The target is a DUF2849 domain-containing protein from a Rhodospirillaceae bacterium: MSIRTSRIPAENTAQAITANRLSDGSVIYLTAKDNWSERIEDCQSAPDPQAAKVLLHQAQRHAANGHVVGPYLFKIEHENGTPVALGRREIIRTRGPSVGTDLKRPI

The starting antibody Fv, numbered sequentially along each chain, is: VH: QVQLQQPGADLVRPGVSVKLSCKASGYDFAYSVMNWVKQRPGQGLEWIGMIFPVEDITRLSQKFKDKATLTVDKSSSTAYMQLSSPTSEDSAVYYCARSLSFYSGFDYWGQGTLVTVSA VL: DIVLTQSPASLTVSLGQRATISCRASKSVIYVINTYLEWYQQKPGQPPKLLIYRASNLESGIPARFSGSGSRTDFTLTINPVEADDVATYYCQQTVSSPPTFGGGTKLEIK

Structure prediction before any mutation:
């Protein structure tokens, strides 16, 4: 049994935005330039709740404009020099439909 | 085209509060962050604070917490910075500058307002 | 507050040569996956202009002869080759923590 310690800070954890592109359903991430990339490495992270709220508002504007579907905040960390999504759903999303057959490109 | 319009100069008497304006166009004003930066003549750049209009979220440098007040008028896409109790130390160029988030660089700048506090 | 120390305070280079400007942060400017270091160019009587964002990404409309590199606390802006239009003061900025802070500037002169 593991006992969660409430004092371990999430220092290497931040929040970022993911959504799906309306035109093709691709998994995409909000970047620092207020556009979208299929690469999780390009995402803009928010280290605090106010910054995360700002990102969410920006993403919701993209959805209101009809470019993306279902934007939401997800947790991300940096593992061994590589950005890694937290949670099984988000890990599966980063792999895409076929890792070995094609590469997706940002909009 | 993103533009931030600021008045070129403002002559201010000591102790009389002044309100600087920054009118934005060419982007969605409510959903970007507006920053204010001070630069004394021949000196470097000093961040004053920022405001995110949608939620009216502000952050101020500790140095300016009793000097500057940031507000917006979303209907006119205008950001304001009020300087209270100006002294000669407040004579500077004041820039407004846009950023896309709290943790991003300032991609568009106004031309700055030269504030001169007369002795 | 994170202090950014730029060096040199000024430098003079010949047209066509390489200029190298250093920025050192008192604390790491990396948070999780992002490096929060920007570079600006400021000419007299003008506002700063963003050149490089997130340490190494060239801002749209900026010539490719500008580049940024570095990590954690040590960063470099490189101008290669230097052209007459590059006479300006250059600033680094960190945006990893509030307040965002700027370096003291580096004045670039030709000759």

All structures and outcomes here are computed predictions; no binding has been measured.

Which better describes the VL Y31→K/V32→I/E59→D variant: a stronger binder than its parent, the starting design, or a weaker one?

A weaker one, as predicted, so the parent stays. VL Y31 hydrogen-bonds to the backbone of target T13 and rests against A14 and P47; lysine keeps only P47. Isoleucine at VL 32 loses target N12 and a backbone hydrogen bond to H78, while VL D59 preserves the salt bridge to target K33. The first two mutations look the likelier causes, though neither is isolated.

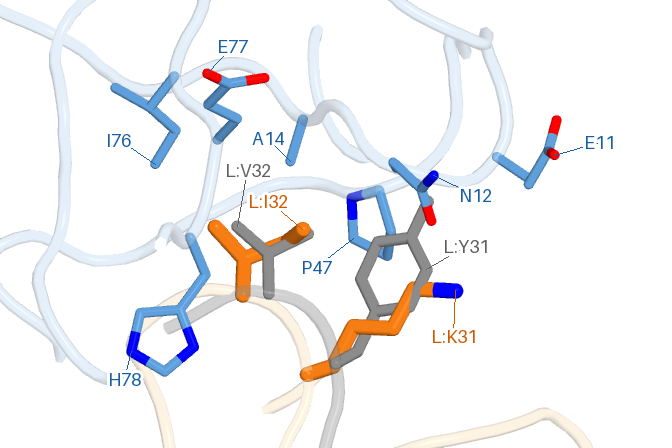
VL V32→I/Y31→K near target N12, A14, P47 and H78, with old side chains gray, new ones orange and target residues blue. In every panel, a dashed line is a polar contact in that particular model; the discussion ignores those that don't recur across predictions.

How would VH I57→V/Y103→R change the interaction with the target?

It is predicted to weaken it greatly, and both mutations are dropped. In the parent, VH I57 lies against target Q50, while VH Y103 covers target P47, D48 and A51 and hydrogen-bonds to D48. Arginine might seem a natural partner for that aspartate, but it lacks tyrosine's broad ring. The variant cannot be placed reliably on the target, so its contacts are unknown.

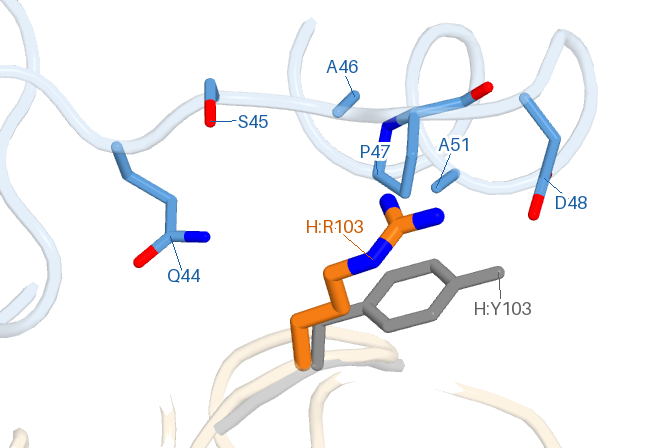
VH Y103→R, overlaid on the parent's pose, near target P47, D48 and A51.

Should VH F52→Q go into the affinity-maturation round?

No; it seems to undermine predicted binding. The phenylalanine contacts target V54 and H57 on a helix, whereas glutamine reaches only V54. VH Y31 also loses its backbone hydrogen bond to target Q58. New salt bridges, from VH D28 to target R61 and VH E55 to target K53, apparently do not make up for the poorer fit.

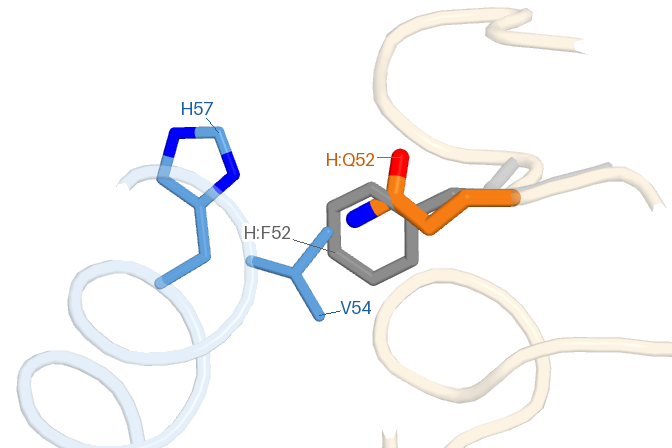
VH F52→Q beside target V54 and H57.

Would the VL V32→Y variant bind better or worse than the parent?

Neither; it is expected to bind about the same, and valine stays. Valine nestles among target N12, T13, A14, I76 and E77, with a backbone hydrogen bond to H78. Tyrosine instead lies against A14 and H78 and bonds to the N12 backbone, while VL Y31 loses its bond to target T13. The gains and losses may roughly cancel.

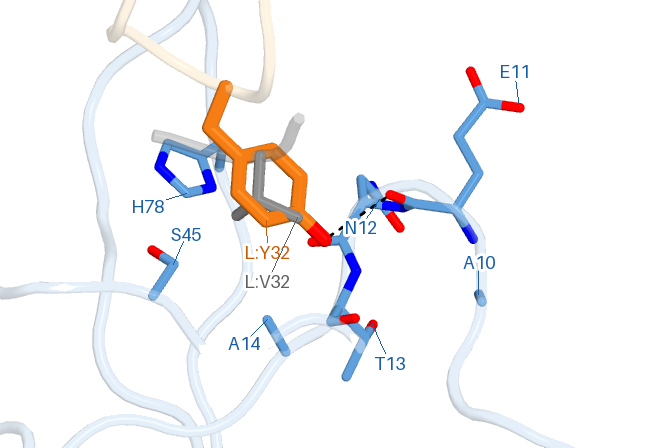
VL V32→Y among target N12, T13, A14 and H78.

Is the VL I30→K/V96→L variant a stronger binder than the parent, or a weaker one?

A stronger one in the prediction, and it becomes the parent. Neither original residue has a lasting contact with the target. VL K30 now grazes target H78, and VL L96 brushes target P47. Longer side chains may extend the edge of the interface, but such light contacts explain little, and neither mutation can be credited alone.

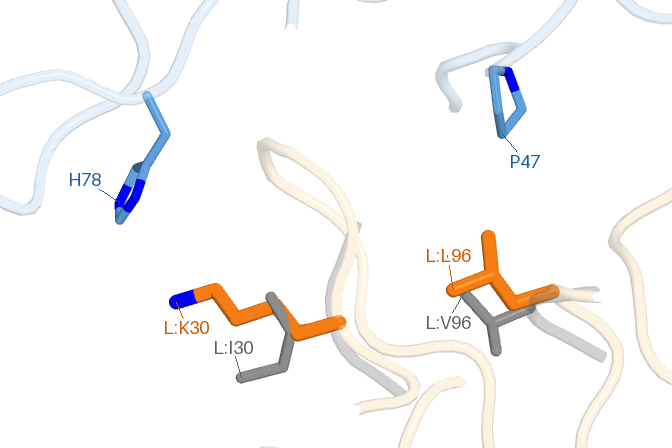
VL V96→L/I30→K with target P47 and H78.

How would VL S98→Y change the interaction?

It is expected to strengthen it, and the mutation is carried forward. Serine at this CDR-L3 position has no regular partner, while the larger tyrosine just reaches target T5. Elsewhere, VH S101 gains a hydrogen bond to target Q58, so the benefit may come partly from a shift in how the antibody sits.

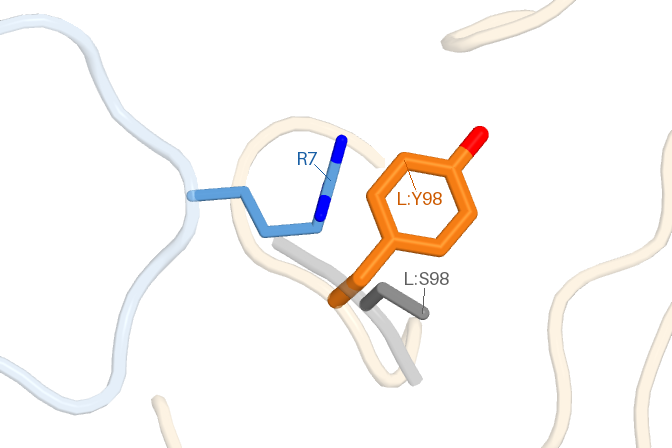
VL S98→Y near target R7.

Should VH L100→E/VL Y31→L go into the affinity-maturation round?

No; the pair appears to reduce modelled binding. VH L100 lies against target K33 and D34. Glutamate keeps K33 and the backbone hydrogen bond to target Q58, but brings a negative charge close to D34.

In this parent, VL Y31 contacts target I8 and P47 and hydrogen-bonds to the backbone of E11 and T13. Leucine, with no hydroxyl, retains only P47, and neighbouring VL V32 loses target A14. Either charge repulsion or a looser hold on this loop could be responsible.

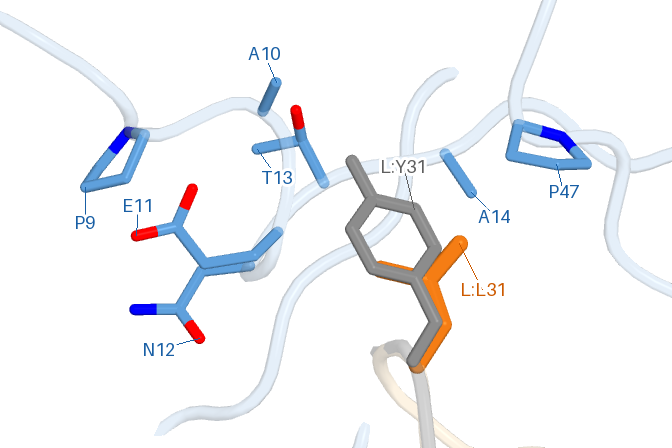
VL Y31→L beside target residues P9 to A14 and P47.

Would the VH D107→N/VL L96→H variant bind better or worse than the parent?

Worse, by prediction, so it is set aside. VL L96 rests against target I8 in this parent, a hydrophobic contact that the more polar histidine fails to keep. Neutralizing VH D107 removes a glancing contact with the positively charged target K33. The hydrogen bonds from VH Y31 and S101 to target Q58 also disappear, as does VH E55's packing against target H57, suggesting a wider disturbance.

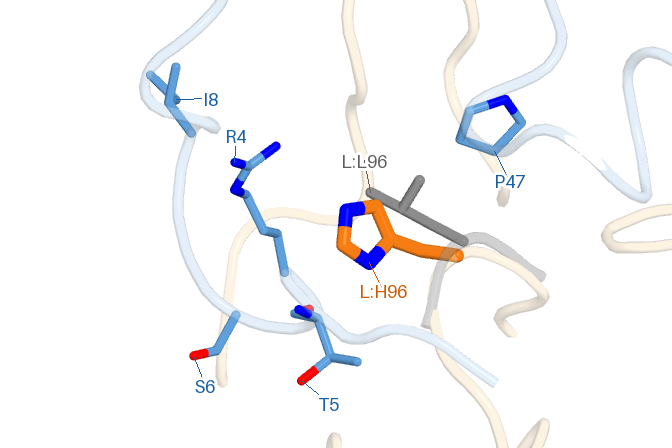
VL L96→H near target T5, I8 and P47.

Which better describes VH Y103→L/VL Y53→R/VL Y98→H: a stronger binder than the parent, or a weaker one?

A far weaker one, as modelled, and the parent stands. Leucine at VH 103 keeps target P47 but gives up A51 and D48, including the hydrogen bond. VL Y53 leans on target K33, whereas arginine only skims A32, and the salt bridge from VL E59 to K33 is lost. A positive charge plausibly suits that lysine poorly. VL H98 also loses the light touch on target T5.

Both variants that replace VH Y103 suffer large setbacks, which points to that tyrosine without isolating it.

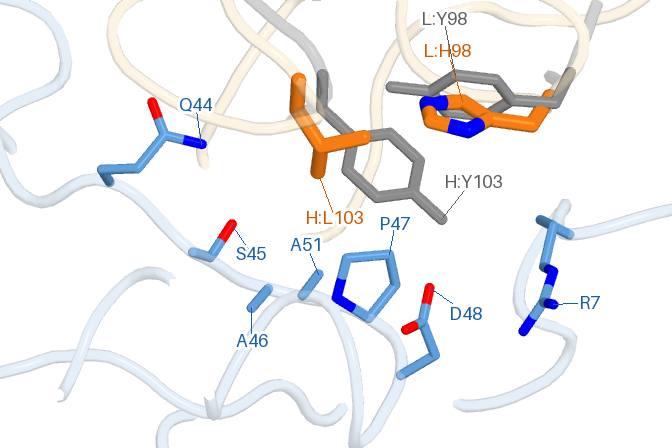
VH Y103→L/VL Y98→H with target R7, P47, D48 and A51.

How would VH V54→L/VH T58→I/VL Y36→F change the interaction?

It is predicted to strengthen it, and this variant becomes the parent. VH V54 has no consistent contact in the outgoing parent, but the longer leucine reaches target H57. VL 36 trades a hydrogen bond to target S45 for light contacts with Q44, S45 and P47. VH 58 stays off the target either way. The added packing on H57 is a plausible explanation, although the three mutations are not separated.

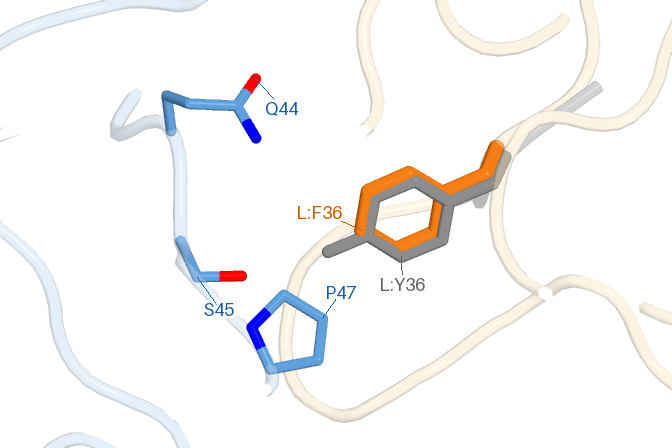
VL Y36→F beside target Q44, S45 and P47.

Should VH L100→E on its own go into the affinity-maturation round?

It is optional; predicted binding seems unaffected, and leucine is retained. Glutamate loses the packing against target K33 and D34 and sits near the like charge of D34. The hydrogen bond to target Q58 survives, since it uses the binder's backbone. This tolerance suggests that VL Y31→L was the costly half of the earlier pair, although the parent has since changed.

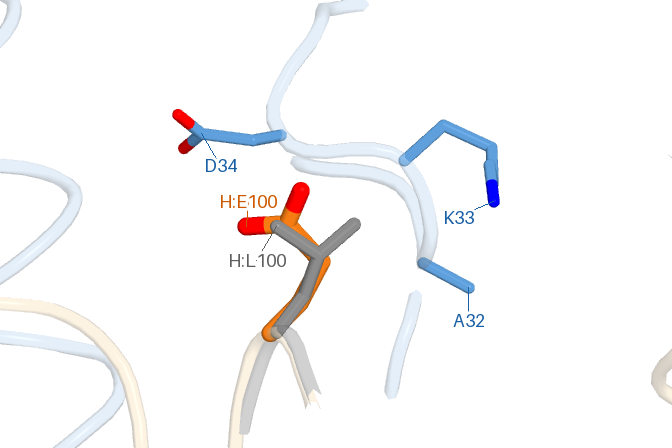
VH L100→E beside target A32, K33 and D34.

Would the VH I57→R/VL Y31→N variant bind better or worse than the parent?

It is computed to bind worse, and neither mutation is kept. Arginine preserves the contact with target Q50 but places a positive charge near target K53. VL Y31 here bonds to the backbone of target A10 and T13 and lies against E11, T13 and P47; the shorter asparagine exchanges all this for a hydrogen bond to S45. VH S101 also loses its bond to target Q58. Repulsion and lost reach may both contribute.

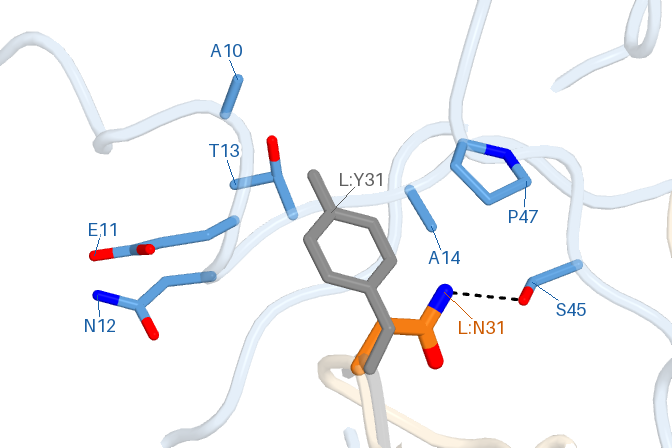
VL Y31→N with target A10, E11, T13, S45 and P47.

Is VH I58→T/VH D107→N/VL F36→L a stronger binder than the parent, or a weaker one?

A weaker one is predicted, leaving the parent unchanged. Leucine at VL 36 loses the ring's light contacts with target Q44, S45 and P47, and VH N107 again loses touch with target K33. VH 58 has no stable contact before or after. VH D107→N appears in two weakened variants, hinting that its charge helps, but these faint contacts do not settle the cause.

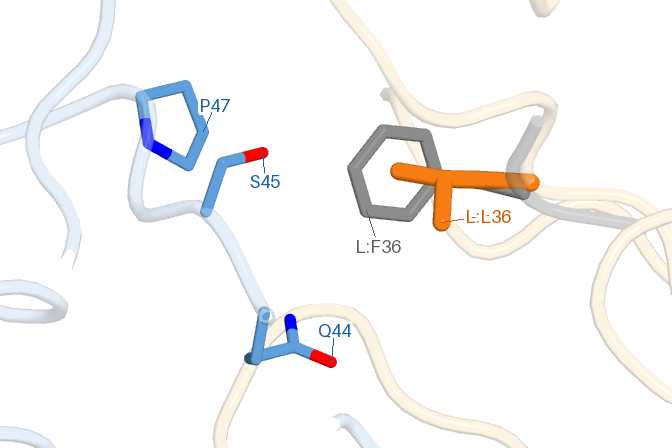
VL F36→L beside target Q44, S45 and P47.

How would VH I58→S change the interaction?

It likely wouldn't change it, according to the prediction, and isoleucine stays. Neither side chain engages the target steadily, and a new contact between VL I33 and target S45 brings no evident benefit. Since a small polar residue serves as well as a larger hydrophobic one, VH T58→I probably added little to the earlier gain.

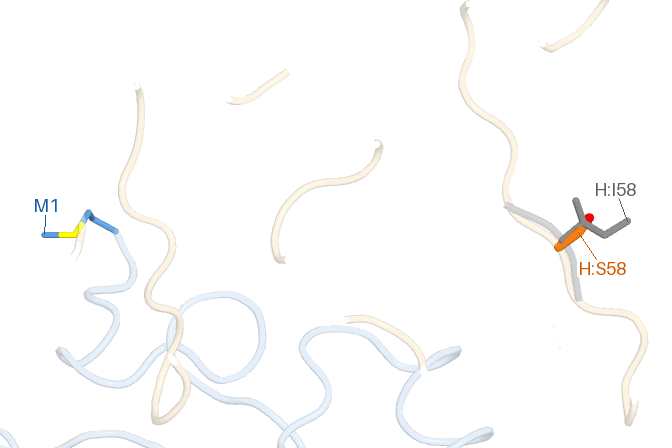
VH I58→S with target M1.

Should VH I58→R/VH S101→A/VL Y53→F go into the affinity-maturation round?

They are optional; modelled binding seems unchanged, and the parent is kept. VH 58 again finds no partner. Alanine at VH 101 replaces the hydrogen bond to target Q58 with slight contacts to V54, L55 and Q58. Phenylalanine at VL 53 keeps target K33 and adds A32. Both hydroxyls therefore look dispensable, although offsetting effects are possible.

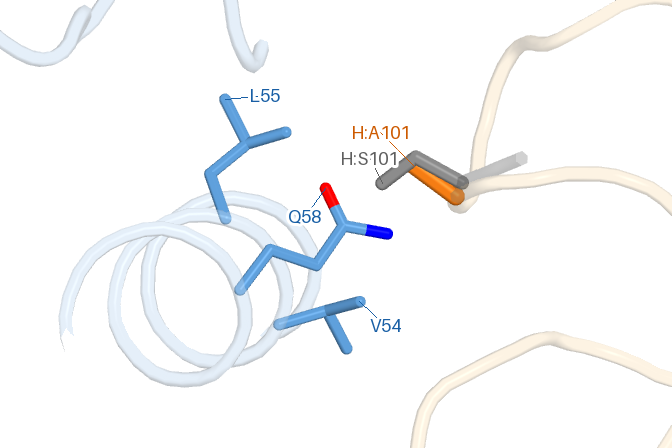
VH S101→A near target V54, L55 and Q58.

The best design overall carries VH V54→L/T58→I and VL I30→K/Y36→F/V96→L/S98→Y. It is predicted to bind far better than the starting design, with a confidently modelled interface. Its sequence is: VH: QVQLQQPGADLVRPGVSVKLSCKASGYDFAYSVMNWVKQRPGQGLEWIGMIFPLEDIIRLSQKFKDKATLTVDKSSSTAYMQLSSPTSEDSAVYYCARSLSFYSGFDYWGQGTLVTVSA VL: DIVLTQSPASLTVSLGQRATISCRASKSVKYVINTFLEWYQQKPGQPPKLLIYRASNLESGIPARFSGSGSRTDFTLTINPVEADDVATYYCQQTLSYPPTFGGGTKLEIK

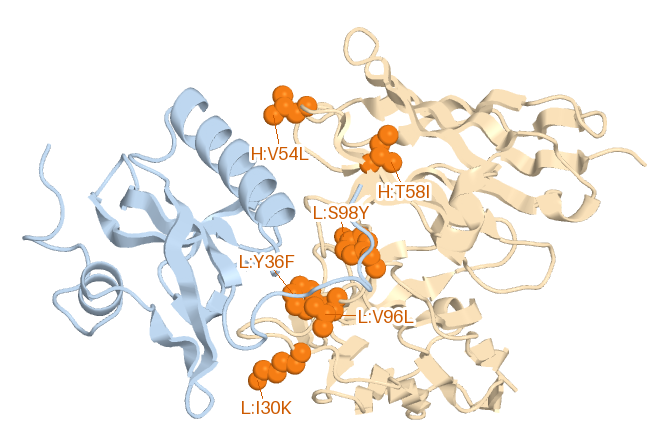
The final complex, with the target pale blue, the binder pale orange and side chains that differ from the start as orange spheres.

Against this target, the predictions favor aromatic and hydrophobic side chains along the helix from Q50 to R61 and the loop before it. VH Y103 covers target P47, D48 and A51, VH F102 and F52 meet target V54, and VH L54 and Y31 meet target H57. Complementary charges surround them: VH R59 with target D48, VH E55 with target K53, and VL E59 with target K33.

On the light chain, they favor a tyrosine at VL 31 that reaches the target backbone around T13, supported by hydrophobic packing from VL 32 and 33 and hydrogen bonds from VL N34. Rings appear to suit VL 36 and 53, with or without a hydroxyl. The larger VL K30, L96 and Y98 accompany gains at the rim, while VH 58 tolerates varied side chains.

The predictions argue against replacing VH Y103 or VL Y31, exchanging VH F52 for glutamine, and placing positive charge near target K33 or K53. Of these cautions, only the one for VH F52 rests on a single mutation; the others are inferred from combinations.